How does an antibody grip a surface where acidic and basic side chains lie among aromatic rings? This site on a bacterial UBP-type domain-containing protein poses that problem: a binder has to cover nonpolar patches while leaving nearby charges either paired or in water.

Target: MLNERCIHIKALATMKHPKRRECEECVQIGAEWVHLRTCQECGGTRCCDSSPRKHASKHARATKHPVIASAGPGERWLYCYPDDAFAEY

Starting antibody Fv: VH: QVQLVQSGAEVKKPGASVKVSCKASGYTSTSYLINWVRQAPGQGLEWMGWISLDKGVTNYAQKVQGRVTMTADTSTSTAYMDLRSLRSDDTAVYYCARTNERYIGGAMDVWGQGTTVTVSS VL: DIVMTQTPLSLSVTPGQPASISCKSSQSLVYSSGITRLYWYLQKPGQPPQLLIYKVSKRASGVPDRFSGSGSGTDFTLKISRVEAEDVGIYYCMQNVDGSATFGQGTKVEIK

Co-folded model of the target and the binder:
């Protein structure tokens, strides 16, 4: 469902896509992930909230970068942490 | 329509194993989690674990750790739950349910019809 | 494991009257992003469970507005403003804050 009131999603000019389909922090420590999210501010790809390490949400909290995109194959959606808002693109 | 369709009812003896299937259809992606939840007669819901369809990563509930194996076949969009060393208190309806992280924040939003497993001597 | 405790375990309600179900968790259900991962399910007689409320207070598609969820931290409530015959069943709260899910014991709602 599209959230048309989220200013953080509306501010995105272009989509950032993963450079590698891996969690950049998990690979450094040999950890596993379930699914991947790409930060739309810095472009880093990190593991989802179902993953043991939850790097994407921890990164968002630490940096205040507001929006991630799914890095799942065939998935075209965004999530904004401060607004708790989803959008498809 | 997103649907989860489970295999048919099973009758087993104590000590046997059962393997229940859950086929997903109507999906545009295989990147969801499939949960297994059971319900003994007259009892509440008990979460058994989940598996990611695309990666095969599992997370098992402590109570069933060591007796359960969850697998997935990505080419058929089918998840399986294999429960071993069956006891009479494993008699239950076994549900599969997907976790949807896109629209509703990780809820189990689509459920299979349930598979009755009866363990009796 | 996070323990989910529901009260009451059973309700008999006159049609058209309100109902309220409490769910308490043994730990905070606030996730690292600030989202509270608390859900309500309804299991009607002879049916699989169905999602009713997600993220404490958001109604799933097709759920009537007589259902409302509220709460924070460890204390949560599901309210039905006017119970109807179709609302009969067992209500479960559920959490999955750390990826592993646990359900409350269930609250059976009946019409008297």
């Amino acid at each position: 469902m599209l959230n048309e009131r989220c200013i953080h999603i509306k501010a995105l000019a272009t989509m950032k896509h993963p450079k590698r389909r891996e969690c950049e922090e998990c690979v450094q420590i040999g950890a596993e992930w379930v699914h991947l999210r790409t930060c739309q501010e810095c472009g880093g790809t990190r593991c989802c909230d179902s993953s043991p390490r939850k790097h994407a949400s921890k990164h968002a909290r630490a940096t205040k970068h507001p929006v991630i995109a799914s890095a799942g194959p065939g998935e075209r959606w965004l999530y904004c942490y401060p607004d708790d808002a989803f959008a498809e693109y | 329509q997103v649907q989860l369709v489970q295999s048919g009812a099973e009758v087993k003896k104590p000590g046997a194993s059962v393997k229940v299937s859950c086929k997903a259809s109507g999906y545009t992606s295989t990147s969801y989690l499939i949960n297994w939840v059971r319900q003994a007669p007259g009892q509440g819901l008990e979460w058994m674990g989940w598996i990611s369809l695309d990666k095969g990563v599992t997370n098992y509930a402590q109570k069933v750790q060591g007796r359960v194996t969850m697998t997935a076949d990505t080419s058929t969009s089918t998840a399986y739950m294999d429960l071993r060393s069956l006891r009479s208190d494993d008699t239950a309806v076994y549900y599969c349910a997907r976790t949807n992280e896109r629209y509703i924040g990780g809820a189990m939003d689509v459920w299979g019809q349930g598979t009755t497993v009866t363990v009796s001597s | 494991d996070i323990v989910m405790t529901q009260t009451p375990l059973s309700l008999s309600v006159t049609p058209g009257q309100p109902a309220s179900i409490s769910c308490k968790s043994s730990q905070s259900l606030v996730y690292s992003s600030g989202i509270t991962r608390l859900y309500w399910y309804l299991q009607k007689p002879g049916q699989p469970p169905q999602l009713l409320i997600y993220k404490v207070s958001k109604r799933a598609s097709g759920v009537p507005d007589r259902f409302s969820g509220s709460g924070s931290g460890t204390d949560f409530t599901l309210k039905i403003s006017r119970v109807e015959a179709e609302d009969v069943g067992i209500y479960y709260c559920m959490q999955n804050v750390d990826g592993s899910a646990t359900f409350g014991q269930g609250t059976k709602v009946e019409i008297k």

Every structure and outcome here is computed, and none has been confirmed by experiment. Residues are numbered sequentially along each chain, and the binder's are marked heavy-chain or light-chain.

## Trial 1: Heavy-chain Leu33

What does heavy-chain Leu33→Gln do in CDR-H1?

Result: The variant ranks worse and is dropped. Leucine only grazes the target's Val34, His35 and Ser50, yet with glutamine the complex cannot be modelled reliably. Such light contacts explain little, though leucine may support the surrounding loops.

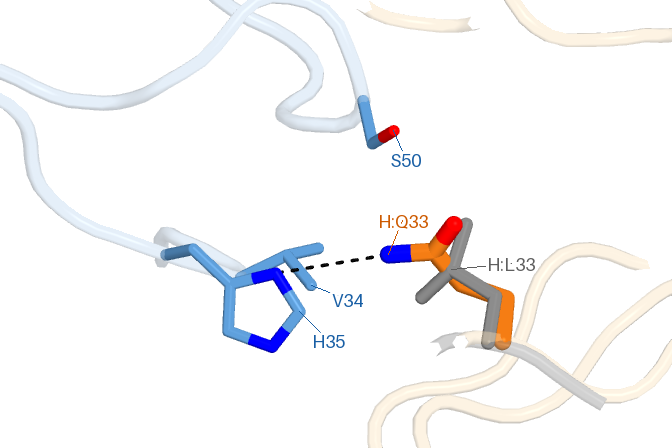
Heavy-chain Leu33→Gln near target Val34, His35 and Ser50, with the old side chain gray, the new one orange and target residues blue. Here and below, any dashes link polar atoms that lie close in one sampled model; some don't hold up in repeat predictions, and the text doesn't count them.

## Trial 2: Heavy-chain Lys55 and light-chain Ser33

Suppose heavy-chain Lys55→Tyr in CDR-H2 comes with light-chain Ser33→Lys in CDR-L1. What follows?

Result: The pair ranks far lower and is discarded. Lysine had brushed target Trp33 and Val34, and serine had rested against target Tyr81. The variant has no dependable placement, and neither substitution can be blamed alone.

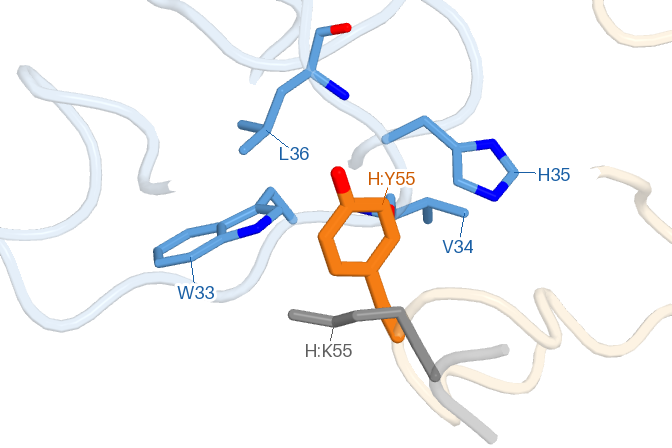
Heavy-chain Lys55→Tyr, overlaid on the earlier pose, near target Trp33, Val34 and His35.

## Trial 3: Heavy-chain Tyr103

How does a positive charge fare in CDR-H3, through heavy-chain Tyr103→Arg?

Result: The rank is about the same, so tyrosine stays. Its hydrogen bond to target Glu88 becomes a salt bridge, and arginine also lies against target Phe86. The cost of taking charges out of water may offset these gains.

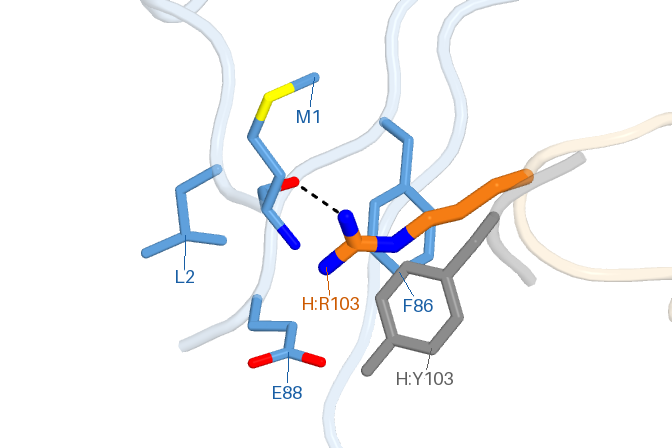
Heavy-chain Tyr103→Arg with target Phe86 and Glu88.

## Trial 4: Heavy-chain Asp54

What if CDR-H2 loses a charge through heavy-chain Asp54→Ser?

Result: Predicted affinity hardly moves, and aspartate remains. Its hydrogen bond to target His35 gives way to a faint contact, but heavy-chain Ser52 now bonds to that histidine. Heavy-chain Glu101 and Ile104 also settle against target His35 and Tyr79, respectively, so other residues appear to compensate.

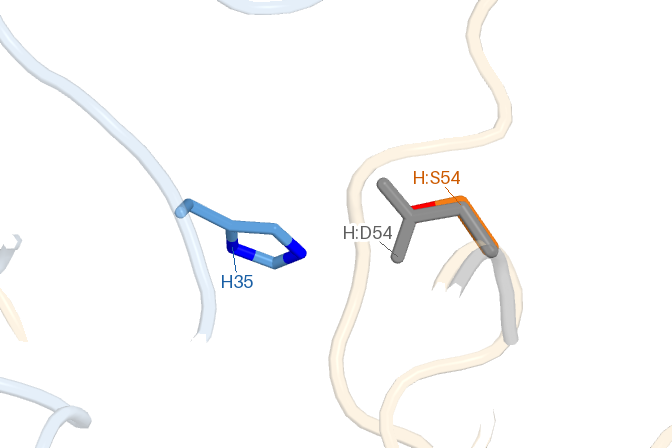
Heavy-chain Asp54→Ser beside target His35.

## Trial 5: Light-chain Val97

Does the extra carbon of light-chain Val97→Leu matter in CDR-L3?

Result: The two designs rank about level, and valine is retained. Both side chains only skim target Lys54, so the added bulk apparently finds little to cover.

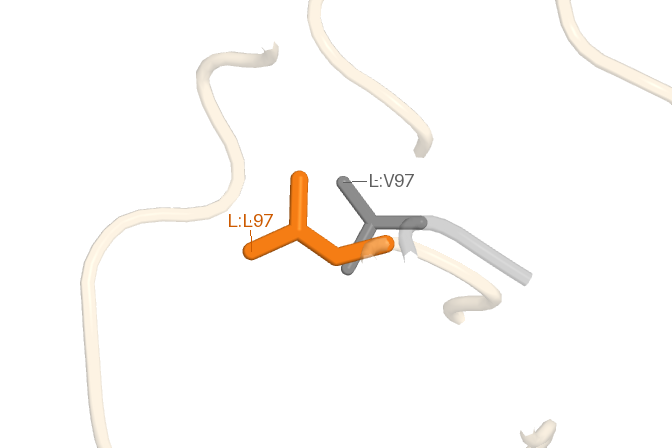
Light-chain Val97→Leu, with no target residue close enough to draw.

## Trial 6: Heavy-chain Glu101 and Arg102

What happens when heavy-chain Glu101→Thr and Arg102→Ser remove adjacent charges from CDR-H3?

Result: Together they are predicted to destabilize the complex severely, and neither is kept. Glutamate had formed a salt bridge with target Arg37 and a hydrogen bond with target Ser50, while arginine lay against target Trp77. No trustworthy binding arrangement emerges, and either loss could be responsible.

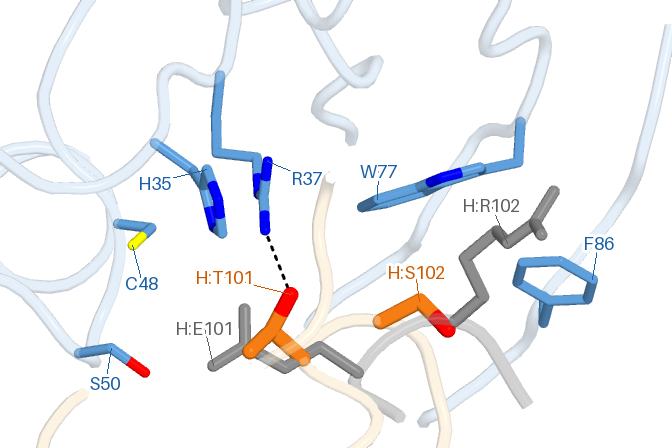
Heavy-chain Glu101→Thr and Arg102→Ser near target Arg37, Ser50 and Trp77.

## Trial 7: Heavy-chain Glu101

And a charge reversal on its own, heavy-chain Glu101→Arg?

Result: It ranks far worse, leaving the start as the best design so far. The antibody cannot be placed with confidence. A longer, positive side chain would plausibly repel target Arg37 and disturb the hydrogen bond to target Ser50.

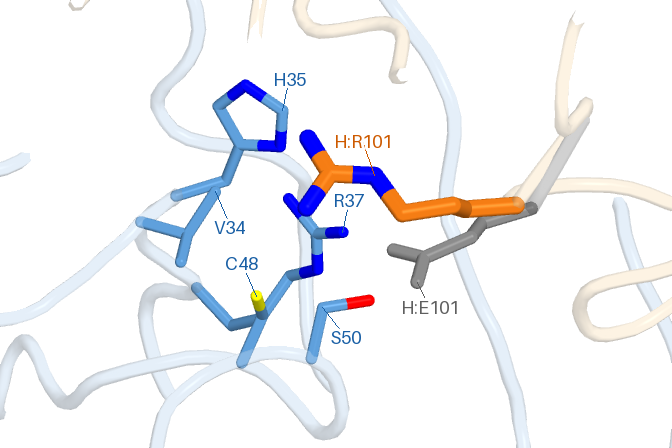
Heavy-chain Glu101→Arg, overlaid on the earlier pose, near target His35, Arg37 and Ser50.

## Trial 8: Light-chain Tyr31

What comes of removing a ring from CDR-L1 with light-chain Tyr31→Ser?

Result: Predicted affinity is higher, and this becomes the best design so far. Tyrosine had hydrogen-bonded to target Asp49 and pressed against both it and target Lys54, whereas serine merely grazes target Arg61. However, light-chain Ser33 picks up a hydrogen bond to that aspartate. The smaller residue may let the loop sit more comfortably.

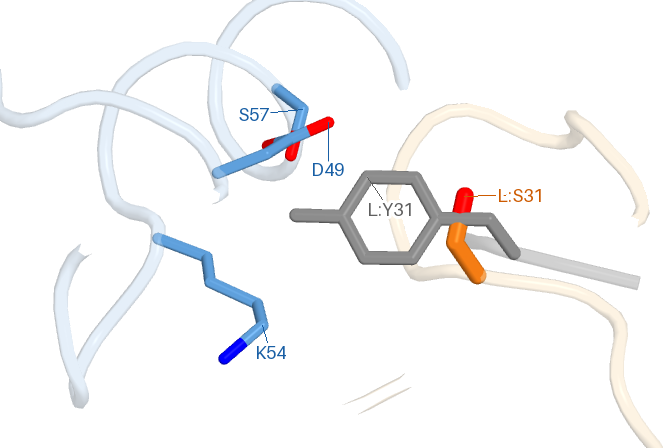
Light-chain Tyr31→Ser with target Asp49, Lys54 and Ser57.

## Trial 9: Heavy-chain Lys55 and light-chain Ser32

How do heavy-chain Lys55→Arg in CDR-H2 and light-chain Ser32→Gln in CDR-L1 fare together?

Result: The pair ranks better, and both carry forward. Arginine keeps lysine's hydrogen bond to the backbone of target Trp33 and adds packing against that residue, as suits a flat cation beside an aromatic ring. Heavy-chain Val57 gains contact with target Val34. Glutamine still meets target Lys58 but loses serine's hydrogen bonds to target Ser57 and Arg61. Neither substitution is tested alone, so the credit belongs to the pair.

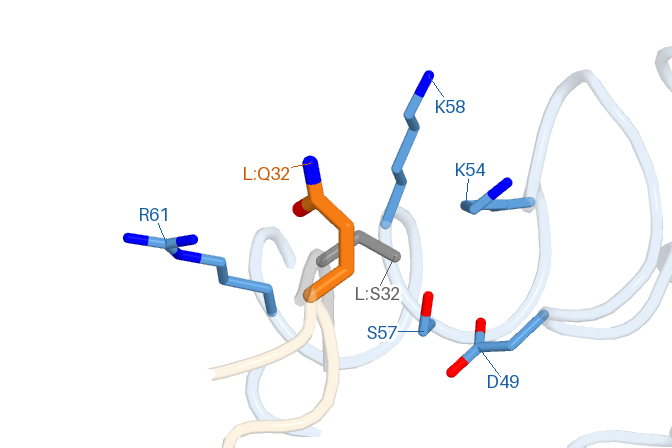
Light-chain Ser32→Gln near target Ser57, Lys58 and Arg61.

## Trial 10: Heavy-chain Arg102 and light-chain Ser33

What should we expect from heavy-chain Arg102→Gly with light-chain Ser33→His?

Result: The combination is expected to hurt and is set aside. Arginine had lain against target Trp77 and Phe86 and paired with target Glu88; glycine scarcely reaches the rings and loses the salt bridge. Histidine keeps the contact with target Tyr81 and adds target Ser57. Heavy-chain Ser31 and light-chain Gln32 also gain contacts, apparently too little to compensate, though the substitutions' effects are not separated.

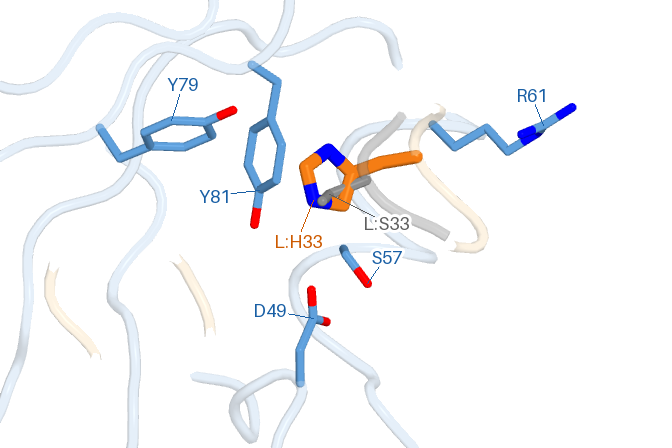
Light-chain Ser33→His near target Ser57, Tyr79 and Tyr81.

## Trial 11: Heavy-chain Tyr103

What does trimming a ring to a methyl group do, in heavy-chain Tyr103→Ala?

Result: The rank is essentially unchanged, and tyrosine stays. Its packing against target Phe86 dwindles to a light touch with alanine. Since arginine is also tolerated, this ring probably contributes little.

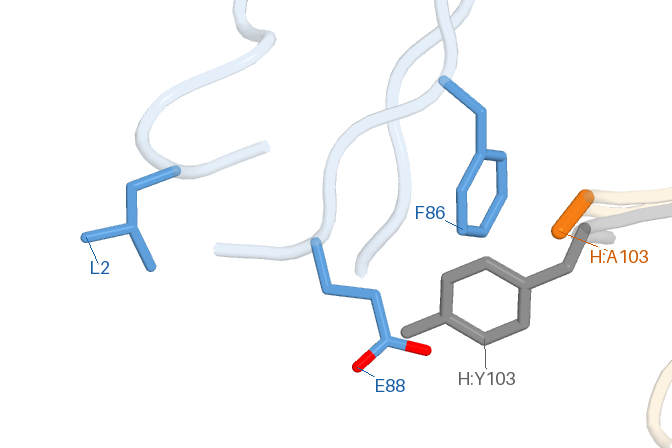
Heavy-chain Tyr103→Ala with target Leu2, Phe86 and Glu88.

## Trial 12: Heavy-chain Arg102

How does a ring compare with a charge, in heavy-chain Arg102→Tyr?

Result: Predicted affinity is lower, so arginine remains. Tyrosine still lies against target Trp77 but loses the packing with target Phe86 and the salt bridge to target Glu88. Covering the tryptophan alone seems insufficient.

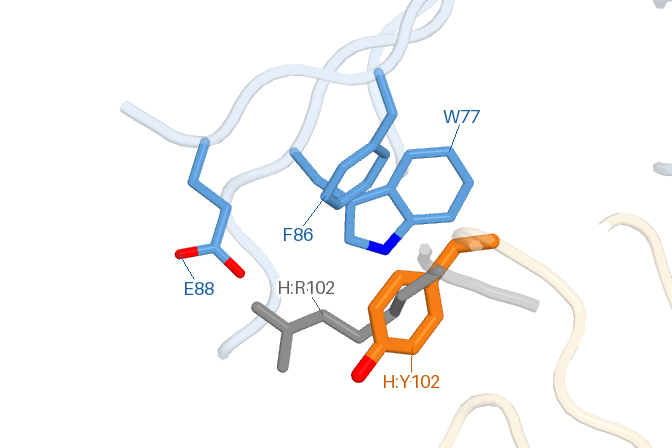
Heavy-chain Arg102→Tyr beside target Trp77, Phe86 and Glu88.

## Trial 13: Light-chain Ser33

What does an added methyl group bring, in light-chain Ser33→Thr?

Result: The substitution is predicted to be about neutral and is not adopted. Threonine preserves serine's packing against target Tyr81 and also reaches target Ser57, an extra contact with no evident benefit.

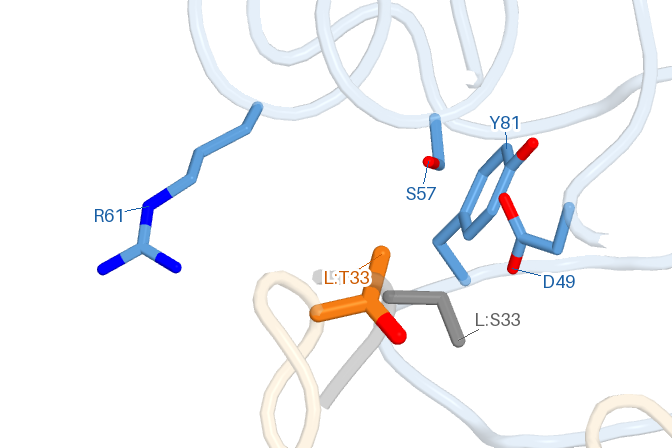
Light-chain Ser33→Thr near target Ser57 and Tyr81.

## Trial 14: Heavy-chain Arg102 again

What if the charge is reversed, with heavy-chain Arg102→Asp?

Result: This variant ranks lower and is dropped. Aspartate retains contact with target Trp77 but loses target Phe86 and cannot pair with target Glu88. A new salt bridge from light-chain Lys58 to target Asp84 apparently does not cover the loss.

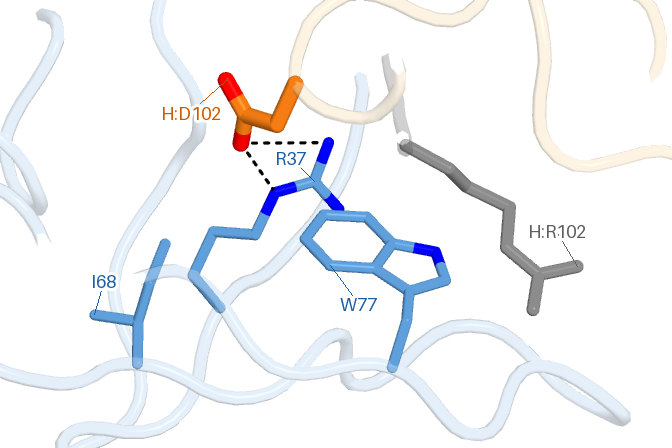
Heavy-chain Arg102→Asp, with the old binder overlaid on the new pose, near target Arg37, Ile68 and Trp77.

## Trial 15: Heavy-chain Asp54

What happens when heavy-chain Asp54→Gly removes the side chain altogether?

Result: The design ranks much as before, and aspartate is kept. Glycine makes no lasting target contact, so the hydrogen bond to target His35 disappears. Heavy-chain Ser31 trades its packing on that histidine for contacts with target Pro73 and Glu75, while heavy-chain Leu33 meets the histidine instead. Again, other residues seem to absorb the change.

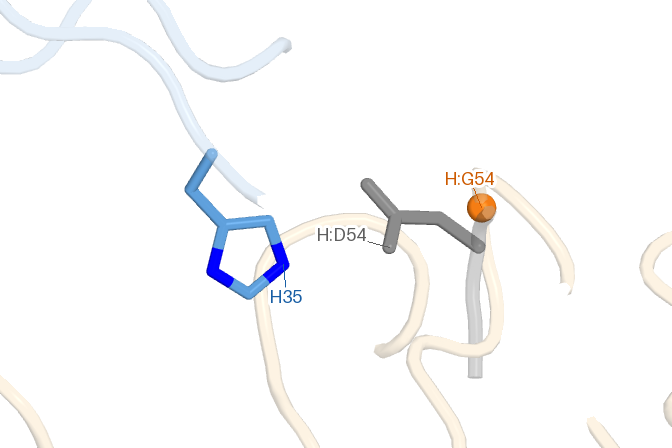
Heavy-chain Asp54→Gly beside target His35.

## Trial 16: Heavy-chain Ser31 and Glu101

Where do heavy-chain Ser31→Lys in CDR-H1 and heavy-chain Glu101→Leu in CDR-H3 leave the design?

Result: They are expected to hurt badly, and both are rejected. Serine had rested on target His35, while glutamate bonded to target His35, Ser50 and Arg37. No reliable complex is predicted. Leucine cannot make those polar bonds, although lysine may share the blame.

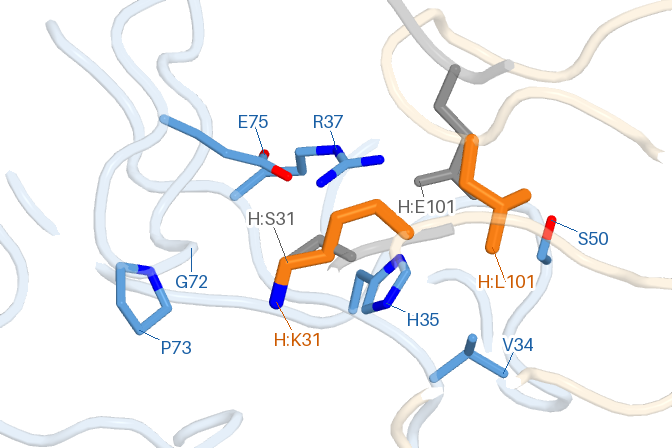
Heavy-chain Glu101→Leu and Ser31→Lys near target His35, Arg37, Ser50 and Glu75.

## Trial 17: Heavy-chain Gly105

How does CDR-H3 respond to a long, charged side chain, with heavy-chain Gly105→Arg?

Result: The substitution is predicted to stabilize the complex and is kept. Glycine had no consistent target contact, and arginine only brushes target Phe86. Elsewhere, heavy-chain Tyr103 gains packing against target Trp77, and light-chain Lys58 pairs with target Asp84. Meanwhile, heavy-chain Glu101 loses its bonds to target His35 and Arg37, and heavy-chain Arg102 leaves target Phe86. The benefit may be indirect, but these mixed changes do not clearly explain it.

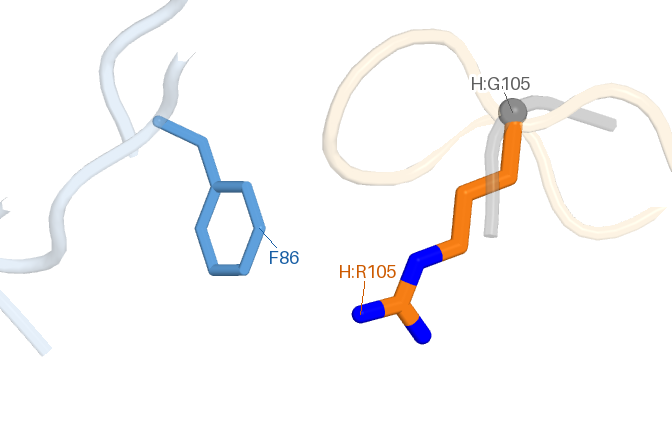
Heavy-chain Gly105→Arg beside target Phe86.

## What this target wants

The best design overall ranks far better than the start. It carries heavy-chain Lys55→Arg and Gly105→Arg with light-chain Tyr31→Ser and Ser32→Gln.

Final design: VH: QVQLVQSGAEVKKPGASVKVSCKASGYTSTSYLINWVRQAPGQGLEWMGWISLDRGVTNYAQKVQGRVTMTADTSTSTAYMDLRSLRSDDTAVYYCARTNERYIRGAMDVWGQGTTVTVSS VL: DIVMTQTPLSLSVTPGQPASISCKSSQSLVSQSGITRLYWYLQKPGQPPQLLIYKVSKRASGVPDRFSGSGSGTDFTLKISRVEAEDVGIYYCMQNVDGSATFGQGTKVEIK

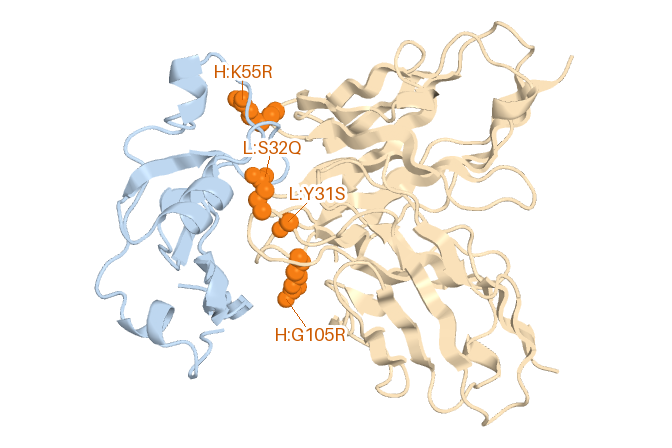
The final complex, with the target pale blue, the binder pale orange and side chains that differ from the start as orange spheres.

The predictions favor adjacent opposite charges in CDR-H3. Heavy-chain Glu101 hydrogen-bonds to target Ser50, and every variant replacing it ranks far worse, although its salt bridge to target Arg37 is absent from the final model. Heavy-chain Arg102 both covers target Trp77 and pairs with target Glu88, a combination that neither tyrosine nor aspartate supplies.

Around that center, they favor a small serine over tyrosine at light-chain position 31, arginine at heavy-chain position 105, and heavy-chain Arg55 against target Trp33 together with light-chain Gln32 against target Lys54 and Lys58. The final model also covers target Val34 with heavy-chain Trp50 and Val57 and meets target Asp84 with light-chain Lys55 and Lys58, though no trial varies these residues.

Heavy-chain positions 54 and 103 tolerate the substitutions tried, as does light-chain position 97, and light-chain position 33 accepts threonine. The predictions argue against removing or reversing the central charges, putting glutamine in place of heavy-chain Leu33, or combining heavy-chain Tyr55 with light-chain Lys33.